# A nanobody against Nitratidesulfovibrio TonB

Target, the energy transducer TonB from Nitratidesulfovibrio: AAQPGTQWGGPAGVPGVGAQGTGAPGGAGPFGYAVHDVDVRPAVRRRVAPEYPDPARRTGTQGRVVLRLLVDENGHARHVSVLEATPDGIFDQCALDAVTRWSFTPGRRDGKAVPTWVHLPLRFDLTNR

Starting binder, a 116-residue nanobody (VHH): QVQLVESGGGLVRTGGSLRLSCAASGSSFGRSPMKWYRQAPGLQREWIATITSNGKTRYASSVEGRFTGSRENEETVYLYLNNLEPEDTAVYYCEVDYEERIEGYWGQGTQVTVSS

Predicted complex (target, then binder):
């Protein structure tokens, strides 16, 4: 599970919970539900394919990135960070660049759209797109 | 690999009862909530219940008081459907969280049909 959160510019660590998002400390950090605490999970509404890095394509390198992000009440990705990447440093930036352009349906709790922390795995595979 | 299997659906008359089961196999799910959804023909999938790993439950208002969820163990939950009405006719699905991913794992569903 890596140390999720240690990669995202804040003092967060790996998972366990939707991190600092499940309980706002007094006046710090963004609030968001852990995805298992919402009634309806957020979903990808429109995705934009990441740009496959040319060096990786030339060498046949495939990989995987897991992003951590907050899906806000309007269906936009916020606070996006890399939680895991295999191989490290190859697909990180293209994943971040793509996901900032995606749209989502928001998570819901008690019938209301709520901000929801999710992990989003992306696969980089030269046999399928 | 994770597999979820719902069972227990069937045809029942108005006012009747059914017990649905959801069994998960594969990775360890004992700490994840399991959720029940249903989908009637032509409608969007509706959340109806959540059963946490420690057995606490939450319900949609449309079923509260009539449906009861319980967790038997780390791999199995039940949903007891009581006082069924024709509007409860749907395919019922269970879903389990995996690693806080945006998409959980879903079963194939079990059909519940309530006749008048």
């Amino acid at each position: 599970a890596a140390q999720p959160g240690t990669q995202w510019g804040g003092p967060a660590g790996v998972p366990g919970v939707g991190a600092q998002g499940t309980g706002a400390p007094g006046g710090a950090g963004p609030f968001g539900y852990a995805v298992h605490d919402v009634d309806v999970r957020p979903a990808v509404r429109r995705r934009v394919a990441p740009e496959y890095p040319d060096p990786a394509r030339r060498t046949g390198t495939q990989g995987r990135v897991v992003l951590r992000l907050l899906v806000d009440e309007n269906g936009h990705a916020r606070h996006v960070s890399v939680l895991e990447a295999t191989p490290d440093g190859i697909f990180d930036q293209c994943a971040l660049d793509a996901v900032t352009r995606w749209s989502f349906t928001p998570g819901r709790r008690d019938g209301k759209a709520v901000p929801t922390w999710v992990h989003l795995p992306l696969r980089f595979d030269l046999t399928n797109r | 690999q994770v597999q979820l299997v719902e069972s227990g659906g069937g045809l029942v008359r108005t006012g009747g009862s059914l017990r649905l089961s959801c069994a998960a196999s594969g990775s360890s799910f004992g700490r994840s909530p399991m959720k029940w959804y249903r989908q009637a023909p032509g409608l969007q999938r509706e959340w109806i219940a959540t059963i946490t790993s420690n057995g606490k439950t939450r319900y949609a208002s449309s079923v509260e008081g009539r449906f009861t969820g319980s967790r038997e163990n780390e791999e199995t939950v039940y949903l007891y459907l009581n006082n069924l009405e024709p509007e409860d006719t749907a395919v019922y699905y269970c879903e389990v969280d995996y690693e806080e991913r945006i998409e959980g794992y879903w079963g194939q569903g079990t059909q519940v049909t309530v006749s008048s």

## The site

One part of the target site runs from A34 to V44 and includes helical V35 and H36, then a loop carrying acidic D39 and basic R41. The other includes the strand from W117 to P121, strand residue F104 and loop residue D110.

In the starting binder, P33 and K35 of CDR1 meet target H36 and V38. Framework residues Y37 and W47 join R58 of CDR2 around target D39, while CDR3 spans target R41 and the strand around H119.

All structures and binding effects described here are computed, and none has been measured. Numbering is sequential along each chain and follows no antibody scheme. Every mutation is made in the binder, and each mutant is compared with the parent, the best design so far.

## Around target H36, D39 and R41

Is predicted binding diminished in the D97S mutant?

Result: Yes, it is diminished. Binder D97, in CDR3, rests against target H36 and forms a salt bridge with target R41. Serine offers only a neutral hydrogen bond to R41. The binder shifts, gaining hydrogen bonds to the target D39 backbone, and its E99 backbone trades target H119 for H36. Either the lost contacts or the rearrangement could be responsible.

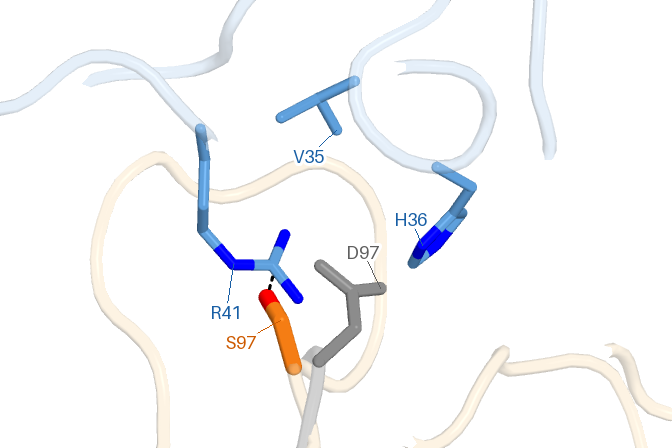
D97S beside target V35, H36 and R41, with the old side chain gray, the new one orange and target residues blue. These views use one predicted model apiece and draw its polar contacts as dashes; the description keeps to bonds found in a majority of the models.

Does K35R favour binding or disfavour it?

Result: It is predicted to favour it. In CDR1, lysine hydrogen-bonds to the backbone of target V38, whereas arginine also reaches the backbones of V35 and D39. Its broad guanidinium group probably suits this run of carbonyls, despite the positive target R41 nearby. As the pose adjusts, binder T50 gains packing and a hydrogen bond with target D39, while binder Y37 loses its bond there. K35R becomes the parent.

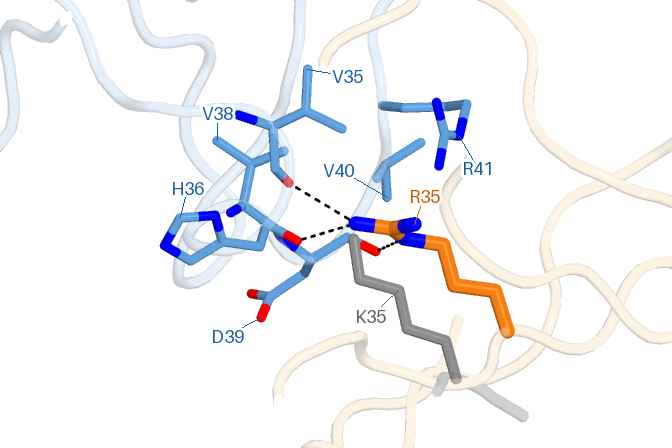
K35R with target V35, H36 and V38 through R41.

## Beside target H119

Is E100H tolerated without loss of affinity?

Result: No, predicted affinity falls sharply. Binder E100, in CDR3, pairs backbone to backbone with target H119, lies against it and also hydrogen-bonds to its side chain. Histidine keeps the pairing and packing and adds contacts with target W8, but gives up the side-chain bond. That bond, or the negative charge, seems to matter more than the new contacts.

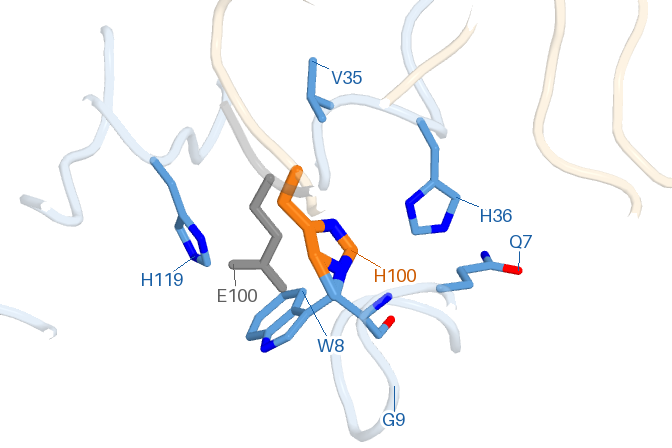
E100H near target W8, H36 and H119, with the old binder laid onto the new pose.

## CDR3 opposite target R41

Does D97W leave the nanobody binding better or worse than the parent?

Result: Far worse, by prediction. The aspartate that pairs with target R41 is gone, and the mutant has no reliable modelled placement. A bulky indole may crowd this spot, though there are no new contacts to confirm it.

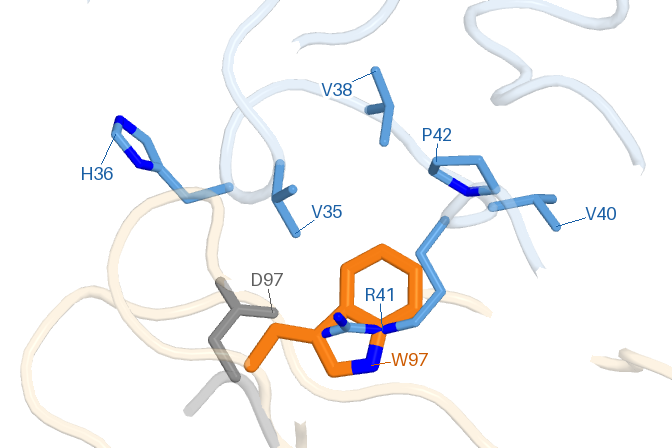
D97W laid onto the parent's pose, near target V35, H36, V38 and R41.

Is the D97G mutant a stronger or weaker binder than the parent?

Result: Neither; it is predicted to be about on par. Glycine only grazes target R41. The binder moves, so that its T50 leaves target D39, its R58 leans on target R109 and its E99 backbone bonds to target H36. The salt bridge at position 97 thus appears dispensable in this background, perhaps because the new contacts compensate. The parent keeps D97.

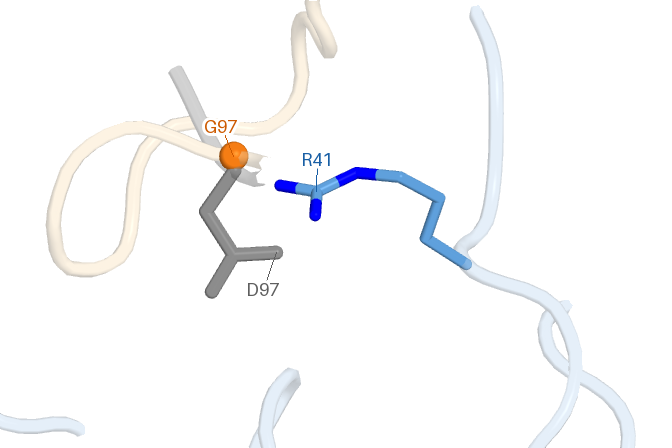
D97G and target R41, with the old binder laid onto the new pose.

Does D97E diminish binding to the target?

Result: Yes, computed binding is greatly diminished. Glutamate retains the salt bridge to target R41 and adds packing against H36 and R41. However, the pose changes, and binder T50 loses target D39 while binder E95 stops packing against R41. The charge is unchanged, so the extra methylene is the likely burden.

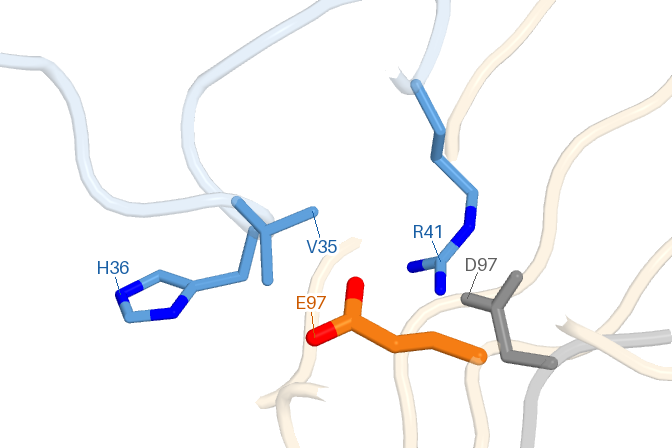
D97E beside target V35, H36 and R41.

## CDR3 along the target strand

Does I102F help binding or hinder it?

Result: It is predicted to hinder it severely. Binder I102 nestles among target P42, A43, F104 and V118, while its backbone hydrogen-bonds to R41 and H119. With phenylalanine, no dependable complex emerges. The ring is hydrophobic too, but may be too large for this pocket.

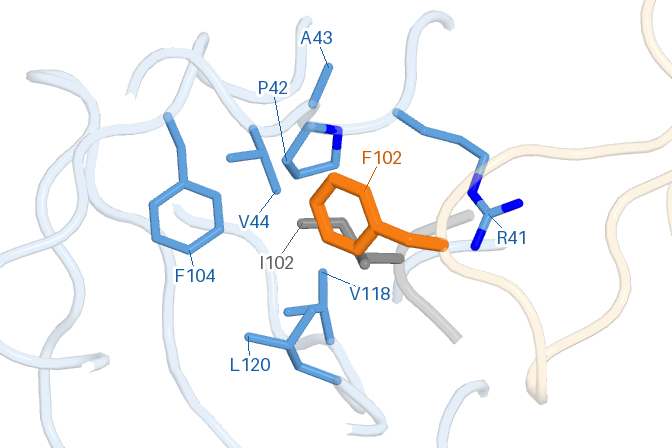
I102F among target P42, A43, F104, V118 and L120.

Can the binder take R101K without losing affinity?

Result: No, it is expected to lose affinity. Lysine preserves the backbone hydrogen bond to target R41 and still sits near the like charge of target R64. It lacks arginine's packing against target P121, which plausibly accounts for the loss.

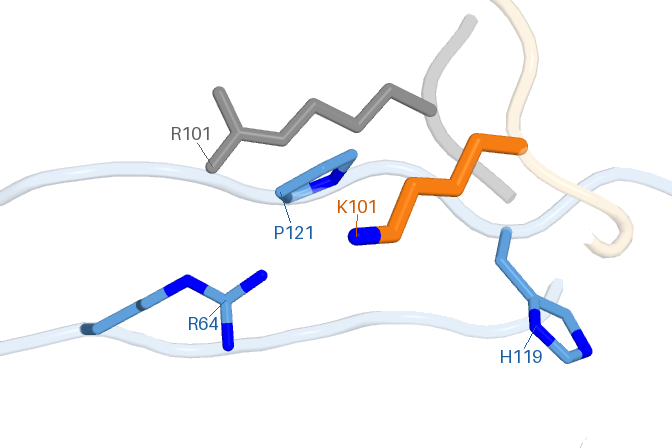
R101K with target R64, H119 and P121.

## The CDR1 loop

With S28T, does the nanobody bind the target better or worse than the parent does?

Result: Neither; predicted binding looks about equal. Although the pose moves, neither serine nor threonine makes lasting contact with the target, so the added methyl group probably has little to act on. The parent keeps S28.

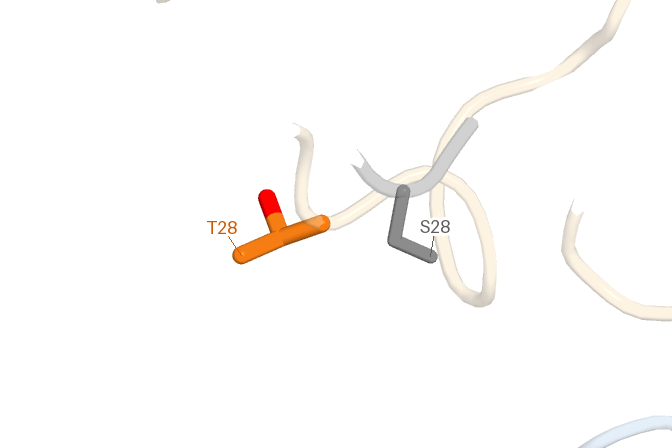
S28T, with no target residue close enough to be drawn.

## Beside target P121

Is R101A a stronger or weaker binder than the parent?

Result: Weaker, in the prediction. Alanine keeps the backbone bond to target R41 and removes the positive charge near target R64, but loses the packing against P121. The pose shifts, and binder E100 also loses a hydrogen bond to target H119. Both lysine and alanine forfeit P121, which suggests that this contact makes arginine useful.

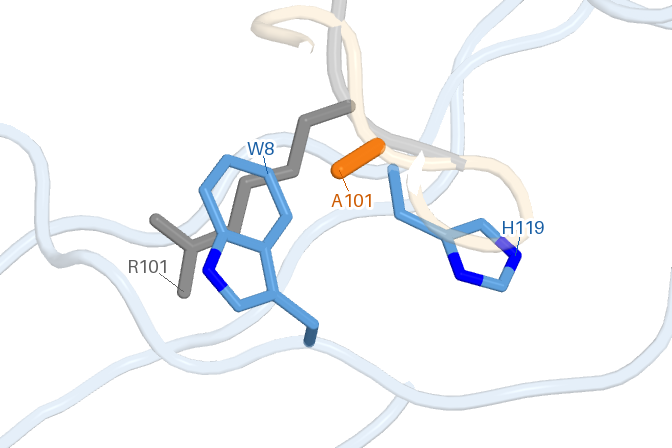
R101A with target W8 and H119, the old binder laid onto the new pose.

## CDR2 at target D39 and D110

Is binding diminished in the R58K mutant?

Result: No; it is predicted to be enhanced. Like arginine, lysine lies against target D39 and forms salt bridges with D39 and D110. A positive charge suits this acidic pair, but the contacts do not explain why lysine does better. The parent is now K35R/R58K.

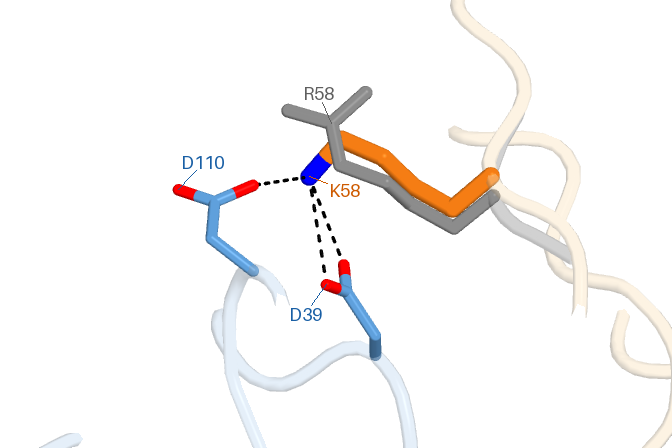
R58K with target D39 and D110.

## The pocket at target P42 and V118

On this new parent, does I102F favour binding or disfavour it?

Result: It strongly disfavours predicted binding. Isoleucine fits between target P42, A43, F104 and V118, whereas the phenylalanine mutant again cannot be placed with confidence. The change in CDR2 apparently does nothing to accommodate the ring.

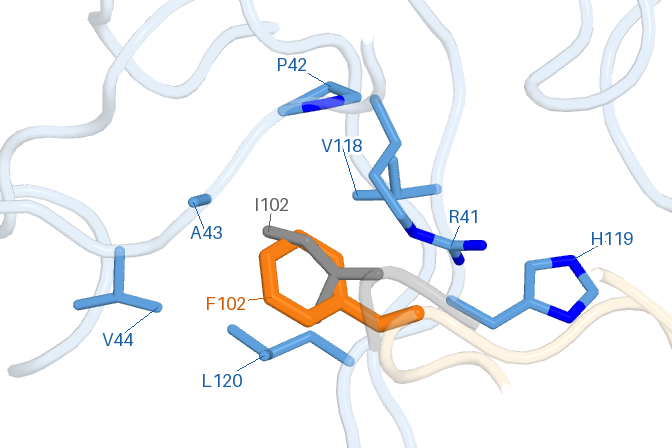
I102F near target P42, A43, V118 and H119.

Is I102D tolerated with affinity intact?

Result: No, the predicted loss is large. The mutant finds no convincing binding position. Aspartate would bring a charge into the nonpolar pocket that isoleucine occupies, and stripping water from that charge is probably costly.

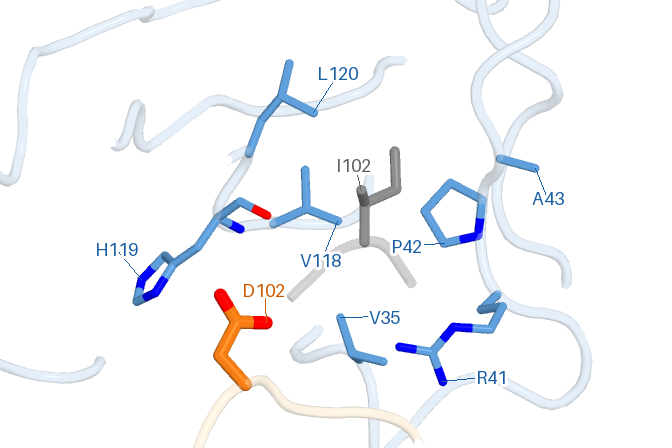
I102D laid onto the parent's pose, near target R41, P42, A43 and V118.

## The acidic residues facing target R41

Does D97L leave the nanobody binding better or worse than the parent?

Result: Much worse, as modelled. Leucine cannot form aspartate's salt bridge to target R41, and the bound arrangement becomes uncertain. Since glycine is tolerated without that bridge, added nonpolar bulk is a likelier cause than lost charge alone.

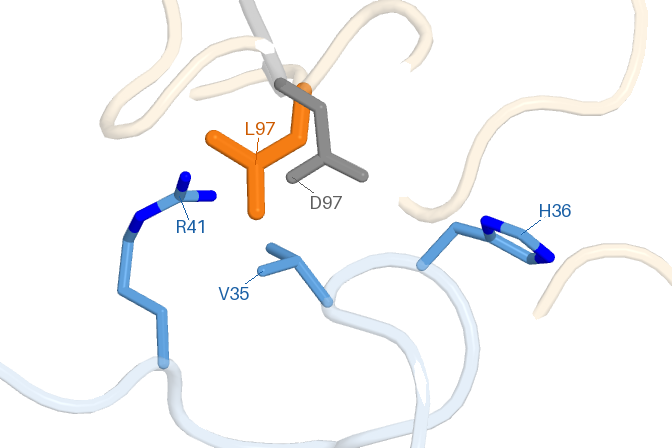
D97L laid onto the parent's pose, beside target V35, H36 and R41.

Does the E95H mutant bind more strongly or more weakly than the parent?

Result: It is expected to bind far more weakly. Binder E95, in CDR3, both presses against target R41 and forms a salt bridge with it. Histidine yields no trustworthy pose, perhaps because its mostly neutral ring supplies neither glutamate's charge nor its shape.

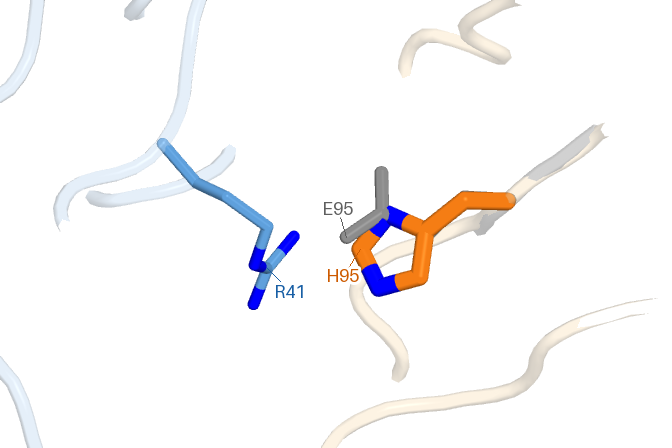
E95H laid onto the parent's pose, beside target R41.

## Between target A43 and L120

Is binding to the target reduced by I102L?

Result: Yes, predicted binding is reduced. Leucine keeps the backbone bonds to target R41 and H119 and the packing against P42, F104 and V118, but touches L120 in place of A43. The side chains are isomers, so the pocket seems sensitive to where the chain branches.

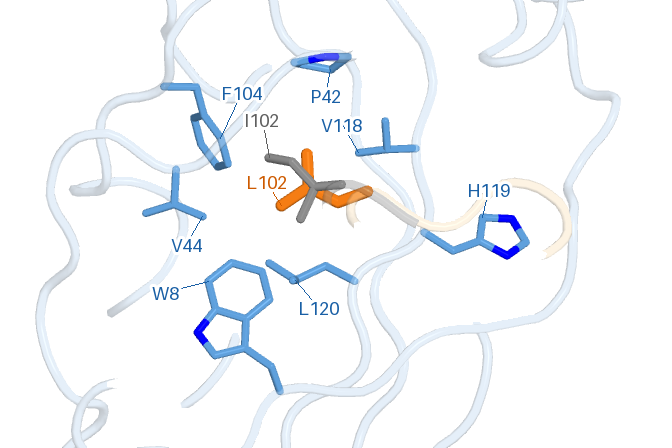
I102L among target P42, F104, V118 and L120.

Does I102P work for binding or against it?

Result: Heavily against it, by prediction. No well-defined complex is obtained. Proline lacks the amide hydrogen that isoleucine can donate, and it restricts the backbone. It probably disrupts the bonding around target R41 and H119 as well as the fit in the pocket.

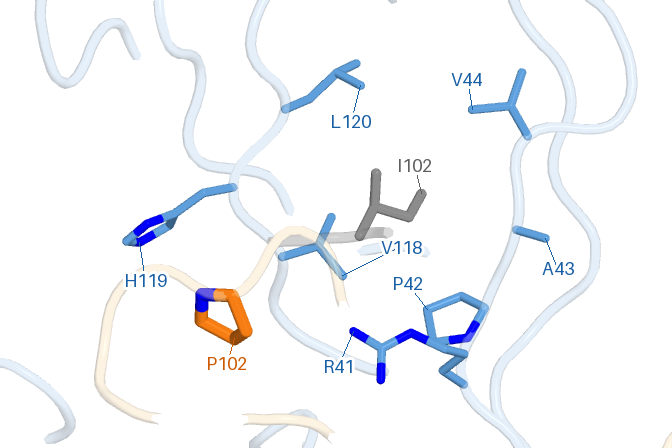
I102P laid onto the parent's pose, near target R41, P42, V118 and H119.

## Beside the target helix at V35 and H36

With R58K in place, is D97E tolerated without loss of affinity?

Result: No, computed affinity again drops steeply. Glutamate keeps the salt bridge to target R41 and now rests against V35 and H36. The binder shifts, its T50 again loses target D39, and its K58 approaches the positive target R109. The longer side chain may push the binder into a poorer fit. Losing the T50 contacts is unlikely to be the whole cause, since D97G loses them too.

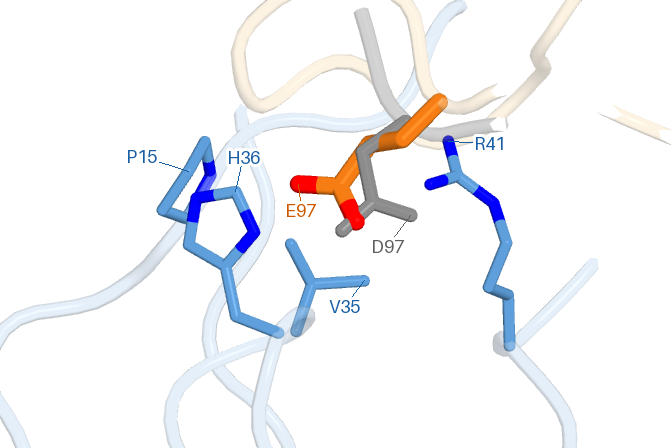
D97E with target P15, V35, H36 and R41.

## The whole interface

The best design is K35R/R58K, which has a confidently modelled interface and is predicted to bind better than the starting nanobody.

Its sequence: QVQLVESGGGLVRTGGSLRLSCAASGSSFGRSPMRWYRQAPGLQREWIATITSNGKTKYASSVEGRFTGSRENEETVYLYLNNLEPEDTAVYYCEVDYEERIEGYWGQGTQVTVSS

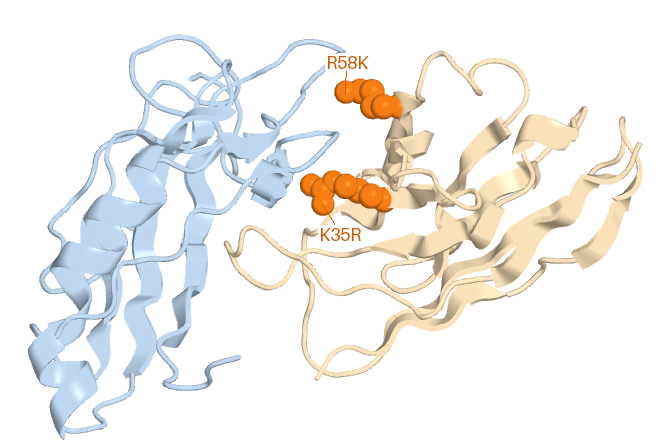
The final complex, with the target pale blue, the binder pale orange and the side chains that differ from the start as orange spheres.

## What this target wants from a binder

Around target D39, the predictions favour positive side chains matched to their position: arginine at binder 35 to bond with the backbone of target V35, V38 and D39, and lysine at binder 58 to pair with target D39 and D110. Binder W47 and T50 also contact D39, and binder P33 meets target H36, though these positions are untested.

At target R41, they favour glutamate over histidine at binder 95, and a compact residue at 97. Aspartate serves there, and glycine does about as well. Small size is no guarantee, since serine loses ground in the starting background, but the bulkier glutamate, leucine and tryptophan are the main ones to avoid.

Along the target strand, they favour keeping binder E100 against target H119, binder R101 against target P121, and binder I102 in the pocket of target P42, A43, F104 and V118. Position 102 appears to need a branched aliphatic side chain on a backbone free to hydrogen-bond. Even leucine lowers predicted affinity there, and phenylalanine, aspartate and proline cost far more.